# Fitting a minibinder to a DUF493 protein

The surface this binder covers is made of several β-strands, a neighbouring helix and part of the target's N-terminal stretch. The target is a DUF493 domain-containing protein from unclassified Candidatus Margulisiibacteriota, and the binder is a helical chain of 90 residues.

Target sequence: MNNEWINLKPNNMDIFIDSKVQYPVTFELKVIIEAIKPEQENLGLLVEIFDGLRVSYSKVSTNASKTGKYVSFSVKVTIVSKEIFDRLYEEIGKIPHVKAAI

Starting binder: GEEEELREFINFFKSLKGKSPKEMKEALSSPKFKKLLEKFLSPNFIRGLRSVRALKSFLSEGDDDDDDEIFFLNAIADKFIKIAEDKLKQ

This is the structural model for those sequences.
């Protein structure tokens, strides 16, 4: 069950902050996923999302938690609009066992 | 100036990485943290604010042990350190 972070309701500060983002925006996206499925399968799900939304990405790296329970994927992404930004995080939230996208 | 404030931002997050998950979560919810984000209001810092709130909400549900919480909180701290370091290079 990994949809809890996407159920956060926007508030007035979130709406104000969103209005200040200037596109295109490039940043390092980190996605933390429970290590239940193979790393390459989870990466493939991320790449399918990037390709489907035409999000430019590079510099993929991974980092495992001390216990091995979690893997963090770090990806340099370029997002061209607020619509794509919102869709990206929504689609990542659909990946099984995603704990966070930051 | 701005460079000194960015270094203060970096030091703030570096100092958190040795603390308990409770202390780290409190610092990330603090007025000091929010003021630092507002001062450096940029696309990178705005995205960081949204990410911290989502992860904080997720962690407050008590699903994980301390080592897993530390992993998540360290990832957040590293994200903000990276953002500030990249800005200093410009």
């Amino acid at each position: 069950m990994n949809n809890e972070w996407i159920n956060l309701k926007p508030n007035n500060m979130d709406i104000f902050i969103d209005s200040k983002v200037q596109y295109p925006v490039t940043f390092e996206l980190k996605v933390i996923i429970e290590a239940i499925k193979p790393e390459q399968e989870n990466l493939g799900l991320l790449v399918e999302i990037f390709d489907g939304l035409r999000v430019s990405y590079s510099k993929v790296s991974t980092n495992a938690s001390k216990t091995g329970k979690y893997v963090s994927f770090s990806v340099k992404v370029t997002i061209v609009s607020k619509e794509i930004f919102d869709r990206l995080y929504e689609e990542i939230g659909k990946i099984p066992h995603v704990k966070a996208a930051i | 100036g701005e460079e000194e404030e960015l270094r203060e931002f970096i030091n703030f997050f570096k100092s958190l990485k040795g603390k308990s998950p409770k202390e780290m979560k409190e610092a990330l919810s603090s007025p000091k943290f929010k003021k630092l984000l507002e001062k450096f209001l940029s696309p990178n810092f705005i995205r960081g604010l949204r990410s911290v709130r989502a992860l904080k909400s997720f962690l407050s549900e008590g699903d994980d042990d301390d080592d897993d919480e530390i992993f998540f909180l360290n990832a957040i701290a590293d994200k903000f350190i990276k953002i500030a370091e990249d800005k200093l290079k410009q």

Nothing here is measured; every structure and every effect on binding is a prediction. Each variant is made from, and compared with, the best design so far, called the template. Edits always refer to binder positions.

## 1. A75N

Does A75N tend to improve or spoil binding? It is predicted to improve it, and the variant becomes the template.

Ala75, in the binder's fifth helix, only grazes the target's Lys30, Ile32 and Ile102. Asparagine packs against Ile32 and hydrogen-bonds to the target's Ser72. A longer side chain with a polar tip seems to suit a patch where a hydroxyl sits beside hydrophobic residues.

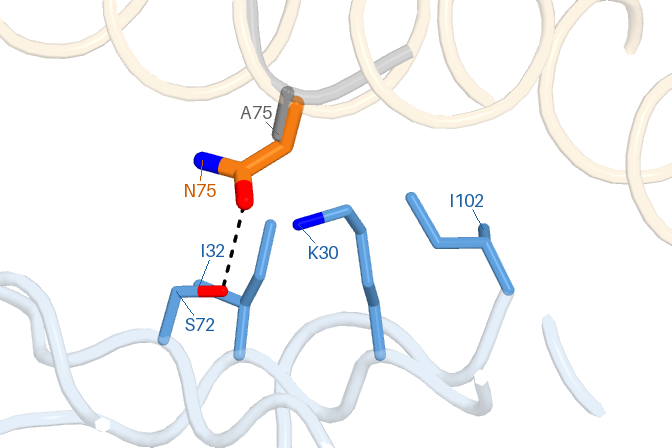
A75N, with the old side chain in gray, the new one in orange, and target Lys30, Ile32, Ser72 and Ile102 in blue. Only one of the repeated predictions is pictured each time, with dashes for its possible hydrogen bonds; some don't hold up in repeat predictions, and the text doesn't count them.

## 2. I46D

Is the I46D variant a poorer binder than the template? No, it is predicted to be about equivalent, so the template stays.

Ile46, in the fourth helix, rests on the target's Ile17 and Asp18. In a shifted pose, aspartate instead forms a salt bridge with the target's Lys82 and packs on Phe85, but lies near the like-charged Asp86. Attraction and repulsion may roughly cancel.

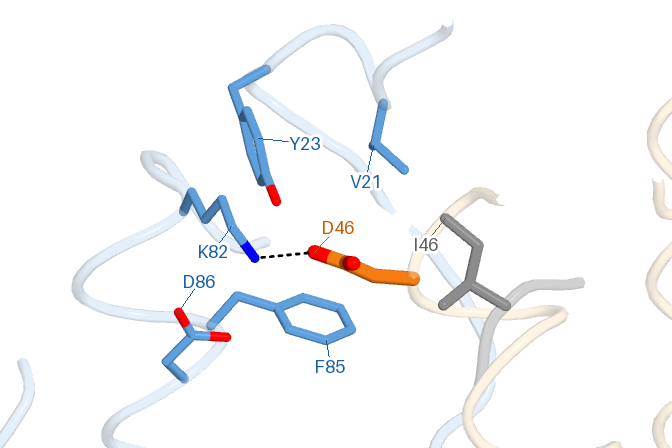
I46D near target Lys82, Phe85 and Asp86, with the old binder laid onto the new pose.

## 3. I46Y/D64F

Does I46Y/D64F improve binding, or is it a liability? It improves predicted binding, and both edits are kept.

The pose shifts, and Tyr46 lies against the target's Met13 and Ile17. In a binder loop, position 64 gives up a salt bridge to the target's Lys69 and a hydrogen bond to Tyr70, packing a phenyl ring on that tyrosine instead. Both rings find nonpolar partners, but neither can be credited alone.

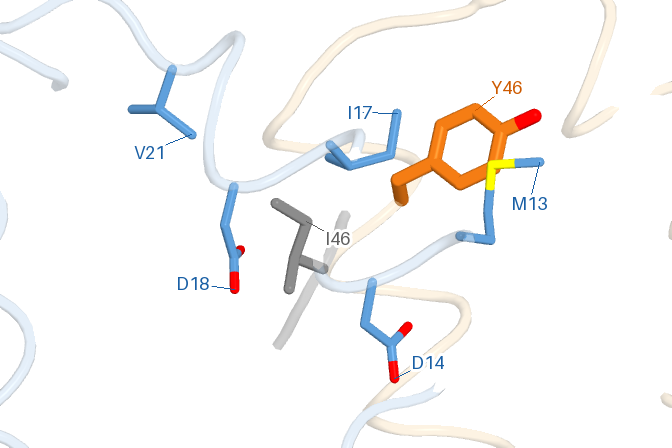
I46Y beside target Met13, Ile17 and Asp18.

## 4. F71L

What is the likely effect of F71L? Likely a large loss in binding, so phenylalanine stays.

From the fifth helix, Phe71 spreads across the target's Asn63, Ala64, Ser65, Tyr70, Val71 and Ser72. Leucine reaches only Ser65, Tyr70 and Ser72, and the binder shifts. A broad, flat ring probably covers these strands in a way that a smaller, branched side chain cannot.

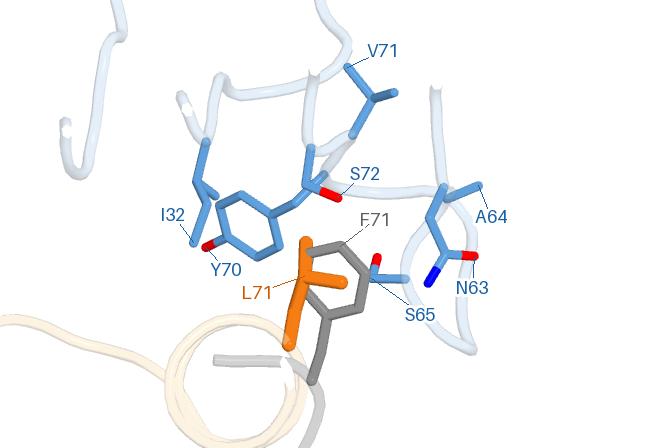
F71L with target Asn63 to Ser65 and Tyr70 to Ser72.

## 5. P43F/R47Y/R53Y

Would P43F/R47Y/R53Y tend to help or harm binding? In the model it seems to do neither, and the template is unchanged.

As the pose shifts, binder loop position 43 loses touch with the target's Val21. In the fourth helix, Tyr47 adds the target's Phe27 to an existing Phe85 contact. Tyr53 trades a salt bridge with the target's Asp14 for packing on Leu8 and Pro10 and a hydrogen bond to Leu8's backbone. These gains and losses may offset one another.

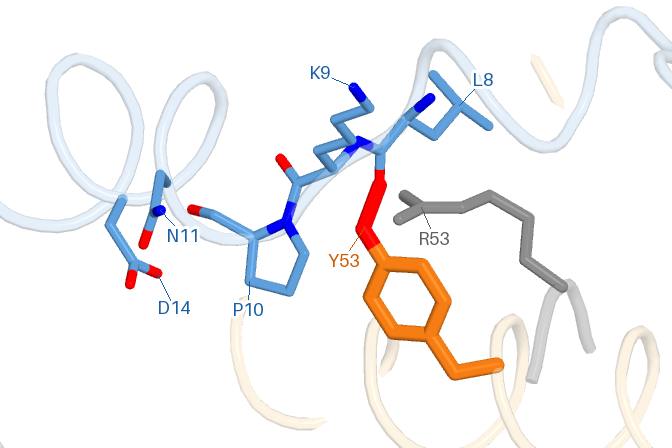
R53Y near target Leu8, Pro10 and Asp14.

## 6. F45N/F72I/I76F

Is the F45N/F72I/I76F variant a poorer binder than the template? No, it is predicted to be a better one, and all three edits carry forward.

Asn45, in a binder loop, meets the target's Phe16, where phenylalanine had no steady partner. Positions 72 and 76 in the fifth helix keep their target partners: Ile32 and Tyr70 for the first, Ile102 for the second. The pose also moves, bringing binder Leu28, Phe33 and Lys34 onto the target's Trp5. That new patch may contribute, though no single edit can be credited.

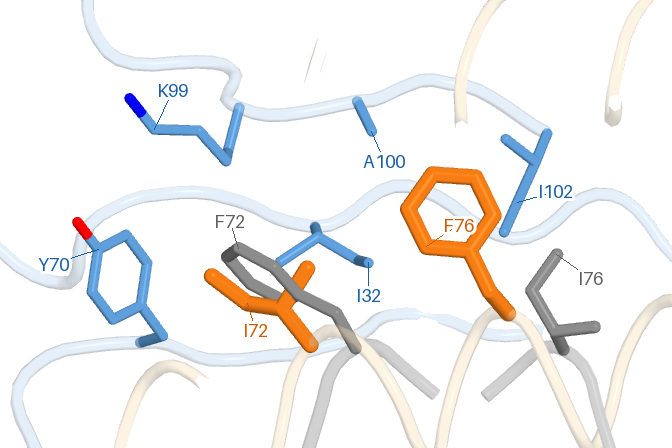
F72I and I76F with target Ile32, Tyr70 and Ile102.

## 7. S51G

Is S51G an improvement or a liability? It is predicted to be a serious liability and is dropped.

Ser51 only brushes the target's Ile102, and glycine makes no steady contact. Binder Leu41 also leaves the target's Leu8. Such small changes hardly explain the result; flexible glycine may destabilize the fourth helix.

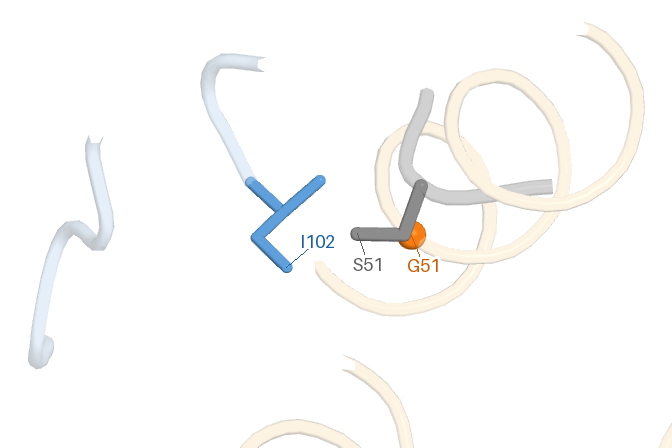
S51G beside target Ile102.

## 8. F71I

What is F71I likely to do? It likely causes a large loss in binding, and the template stands.

With isoleucine replacing the ring that spans the target's Asn63 to Ser65 and Tyr70 to Ser72, no reliable binding pose emerges, so new contacts cannot be read. Together with leucine, this suggests that hydrophobicity alone is not enough at position 71.

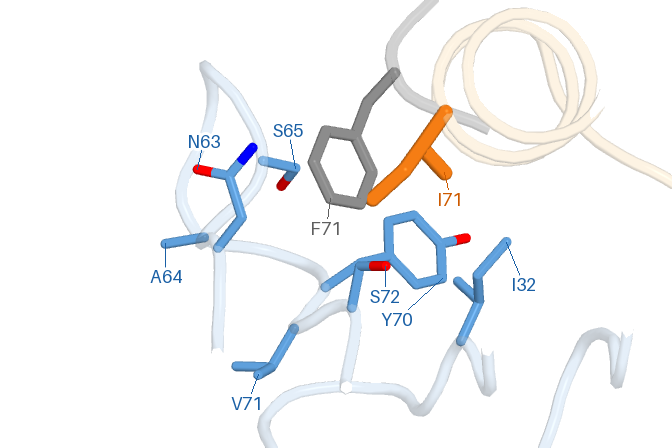
F71I with target Asn63 to Ser65 and Tyr70 to Ser72.

## 9. K79E

Does K79E tend to improve or spoil binding? It is predicted to spoil it badly, so the edit is discarded.

Lys79, in the fifth helix, hydrogen-bonds to the backbone of the target's Glu28 and Ile102. Glutamate still packs on Ile102 but loses both bonds, and the pose shifts. A negative charge is probably unwelcome so close to backbone carbonyl oxygens and an acidic residue.

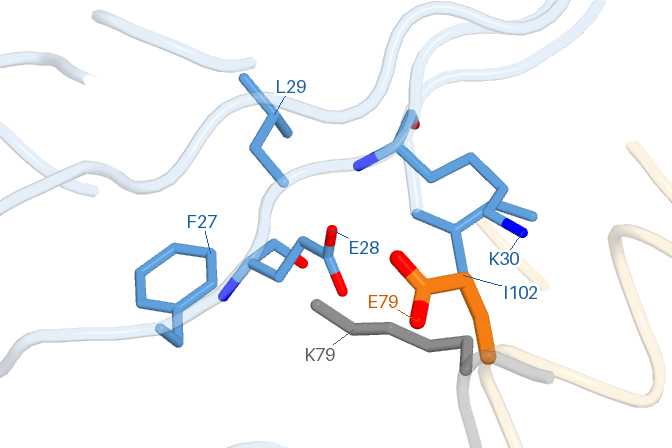
K79E near target Glu28, Lys30 and Ile102.

## 10. F58M

Does the F58M variant bind more poorly than the template? Yes, far more poorly in the prediction, and it is set aside.

Phe58, in the fourth helix, makes only glancing contact with the target's Lys99, and methionine has no steady partner. The binder shifts, gaining contacts around the target's Asn11 to Ile15 while losing others at Trp5 and Leu8. The ring may support the binder's own fold, since its direct contact explains little.

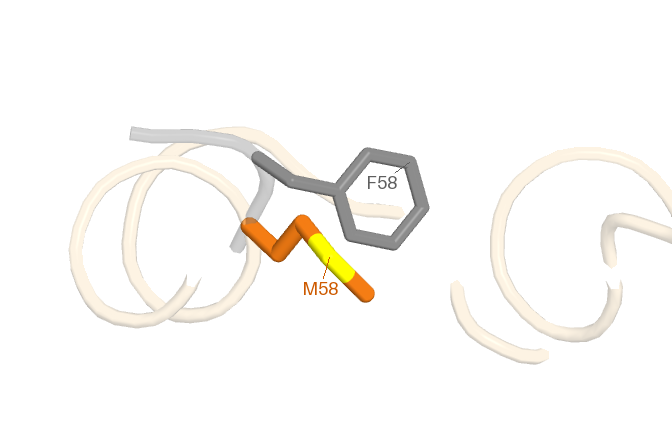
F58M, with the old binder laid onto the new pose and no target residue close enough to draw.

## 11. P31V/N45D

Does P31V/N45D improve binding, or is it a liability? The model makes it a liability, and neither edit is kept.

Position 31, in the third helix, has no steady target contact either way. Asp45 loses asparagine's contact with the target's Phe16, and the shifted binder gives up a backbone hydrogen bond to Trp5. Either the new charge or the removal of a rigid proline could be responsible.

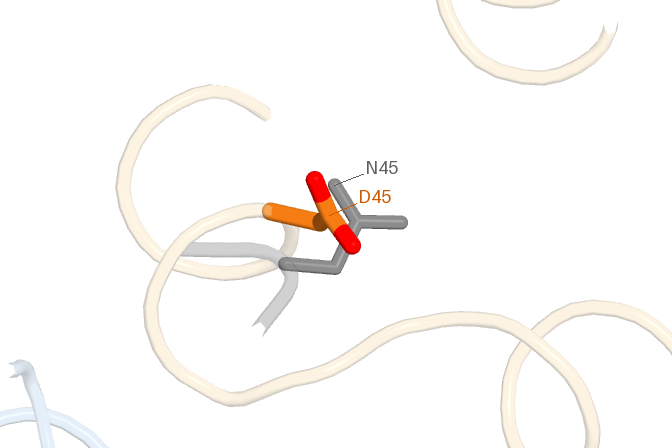
N45D, with the old binder laid onto the new pose and no target residue near enough to show.

## 12. R50Q/K79V

What is the likely effect of R50Q/K79V? Likely a gain in binding, and this variant becomes the template.

Gln50, in the fourth helix, gives up arginine's salt bridge to the target's Asp86 and its Phe85 contact, but keeps Tyr89 and hydrogen-bonds to the backbone of Ala101. Val79 packs on the target's Lys30 and Ile102. Lysine's backbone bonds disappear, while binder Arg47 takes up one to the target's Glu28. The two edits cannot be separated, but those lysine bonds appear replaceable, which points to charge as glutamate's problem at position 79.

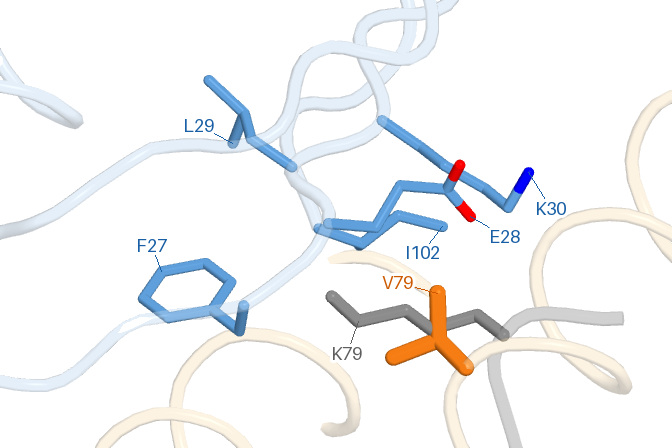
K79V near target Glu28, Lys30 and Ile102.

## 13. F40N/F64Y/F76G

Would F40N/F64Y/F76G tend to help or harm binding? It is expected to harm it greatly, so the template stays.

Asn40, in the third helix, loses the packing that phenylalanine had on the target's Phe16. Gly76 scarcely reaches the target's Ile102, where Phe76 covered both it and Ala100. Tyr64 still rests on the target's Tyr70, although the pose shifts. Removing two large hydrophobic side chains is the plausible cause, but none of the edits is tested alone.

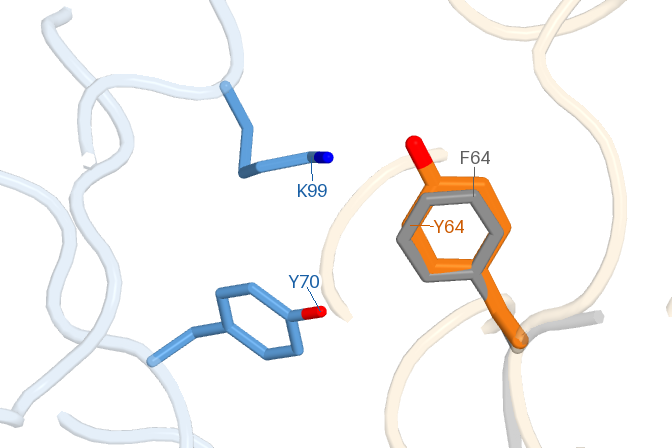
F64Y beside target Tyr70 and Lys99.

## 14. L59P

Is the L59P variant a poorer binder than the template? Yes, it is predicted to be much poorer and goes no further.

Leu59 packs on the target's Trp5, whereas proline has no steady contact. Proline also lacks the backbone NH that a helix uses for hydrogen bonding, so it may distort the fourth helix. The pose shifts, and contacts with the target's Leu8 and Ile15 are lost.

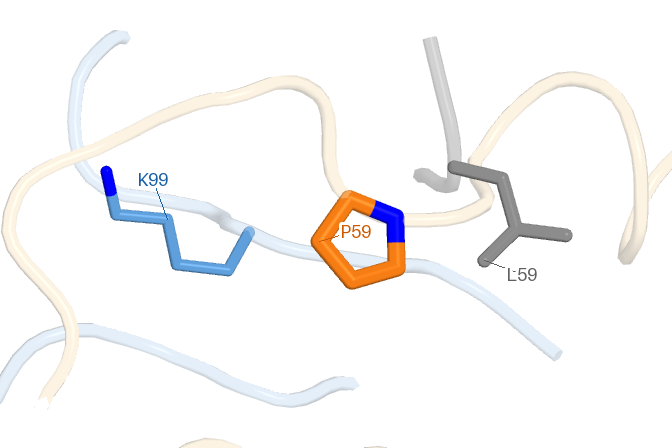
L59P with target Lys99, the old binder laid onto the new pose.

## 15. K56V

Is K56V an improvement or a liability? It is a predicted liability, so lysine remains.

Lys56, in the fourth helix, lies along the target's Trp5 and Ile6 and hydrogen-bonds to the backbone of Ile6. Valine keeps only the Trp5 contact, and neighbouring binder Leu55 loses its own. This site seems to reward a long side chain with a hydrogen-bond donor at its end.

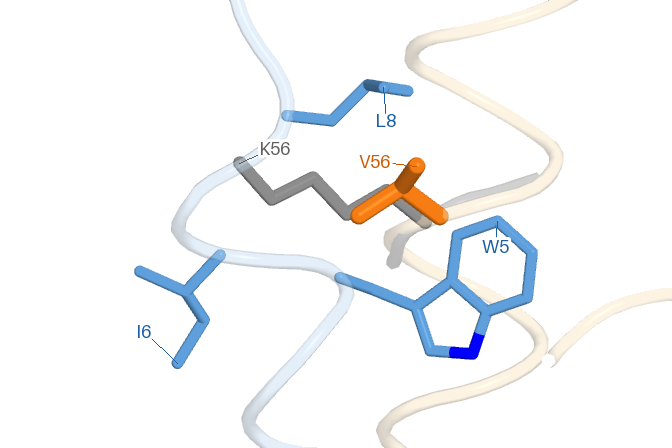
K56V beside target Trp5, Ile6 and Leu8.

## 16. N45P

What is N45P likely to do? It likely weakens binding, and the template is retained.

Proline packs on the target's Val21 in place of Phe16. The pose shifts, and binder contacts with the target's Ile15 and Trp5 fall away. A rigid residue in this loop may alter how the adjoining helices meet the target.

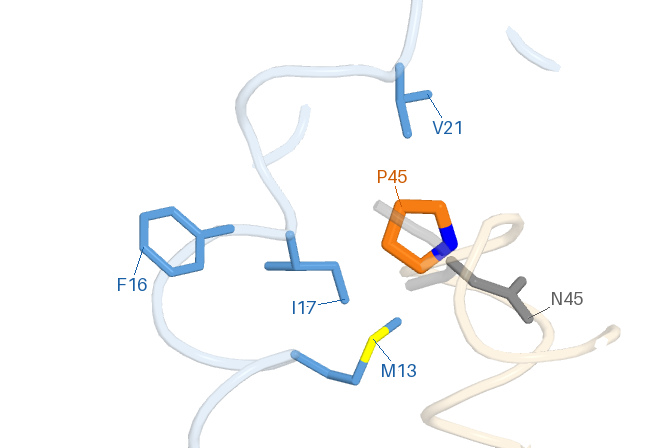
N45P near target Phe16, Ile17 and Val21.

## 17. Y46D

Does Y46D tend to improve or spoil binding? It is predicted to improve it, and the edit is kept.

Tyr46 by now packs on the target's Val21, Lys82 and Phe85. Aspartate retains Phe85, forms a salt bridge with Lys82, and hydrogen-bonds to the target's Tyr23 and, through a backbone bond, Gln22. Some contacts with the target's Leu8 and Ile15 are lost. Aspartate was neutral here in variant 2, where it lacked these hydrogen bonds and sat near Asp86, so its value appears to depend on the surrounding design.

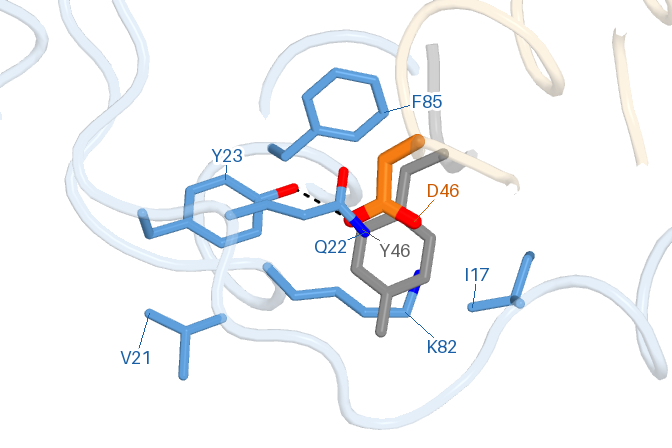
Y46D with target Gln22, Tyr23, Lys82 and Phe85.

## What this target wants from a binder

The best design is variant 17, which carries F45N/I46D/R50Q/D64F/F72I/A75N/I76F/K79V. It is predicted to bind far better than the starting design, with a confidently modelled interface.

Final binder: GEEEELREFINFFKSLKGKSPKEMKEALSSPKFKKLLEKFLSPNNDRGLQSVRALKSFLSEGDFDDDDEIFILNNFADVFIKIAEDKLKQ

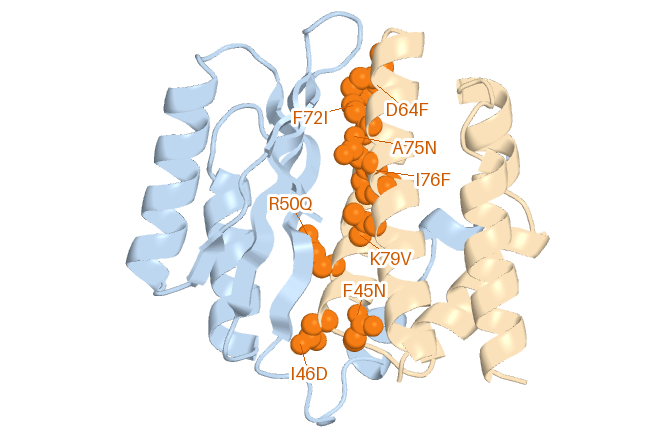
The final complex, with the target pale blue, the binder pale orange and side chains that differ from the start as orange spheres.

Against the target's strands, the predictions favor an aromatic ring at binder position 71 and an asparagine at 75 that reaches the target's Ser72. Around them, hydrophobic binder residues Phe64, Ile72, Phe76 and Val79 cover the target's Tyr70, Ile32, Ala100 and Ile102, although these arrive only in combined edits.

Near the target's Lys82 to Tyr89 helix, the favored binder is polar: Asp46 pairs with that lysine, while Arg47 and Gln50 hydrogen-bond to exposed target backbone. The target's Trp5 is surrounded by binder Phe33, Lys34, Leu37, Leu55 and Leu59, together with Lys56, whose length and donor tip appear to matter.

The predictions argue against leucine or isoleucine at 71, a negative charge at 79, valine at 56, glycine at 51, proline at 45 or 59, and methionine at 58. The results at 51 and 58 also warn against treating a residue as expendable just because it hardly meets the target.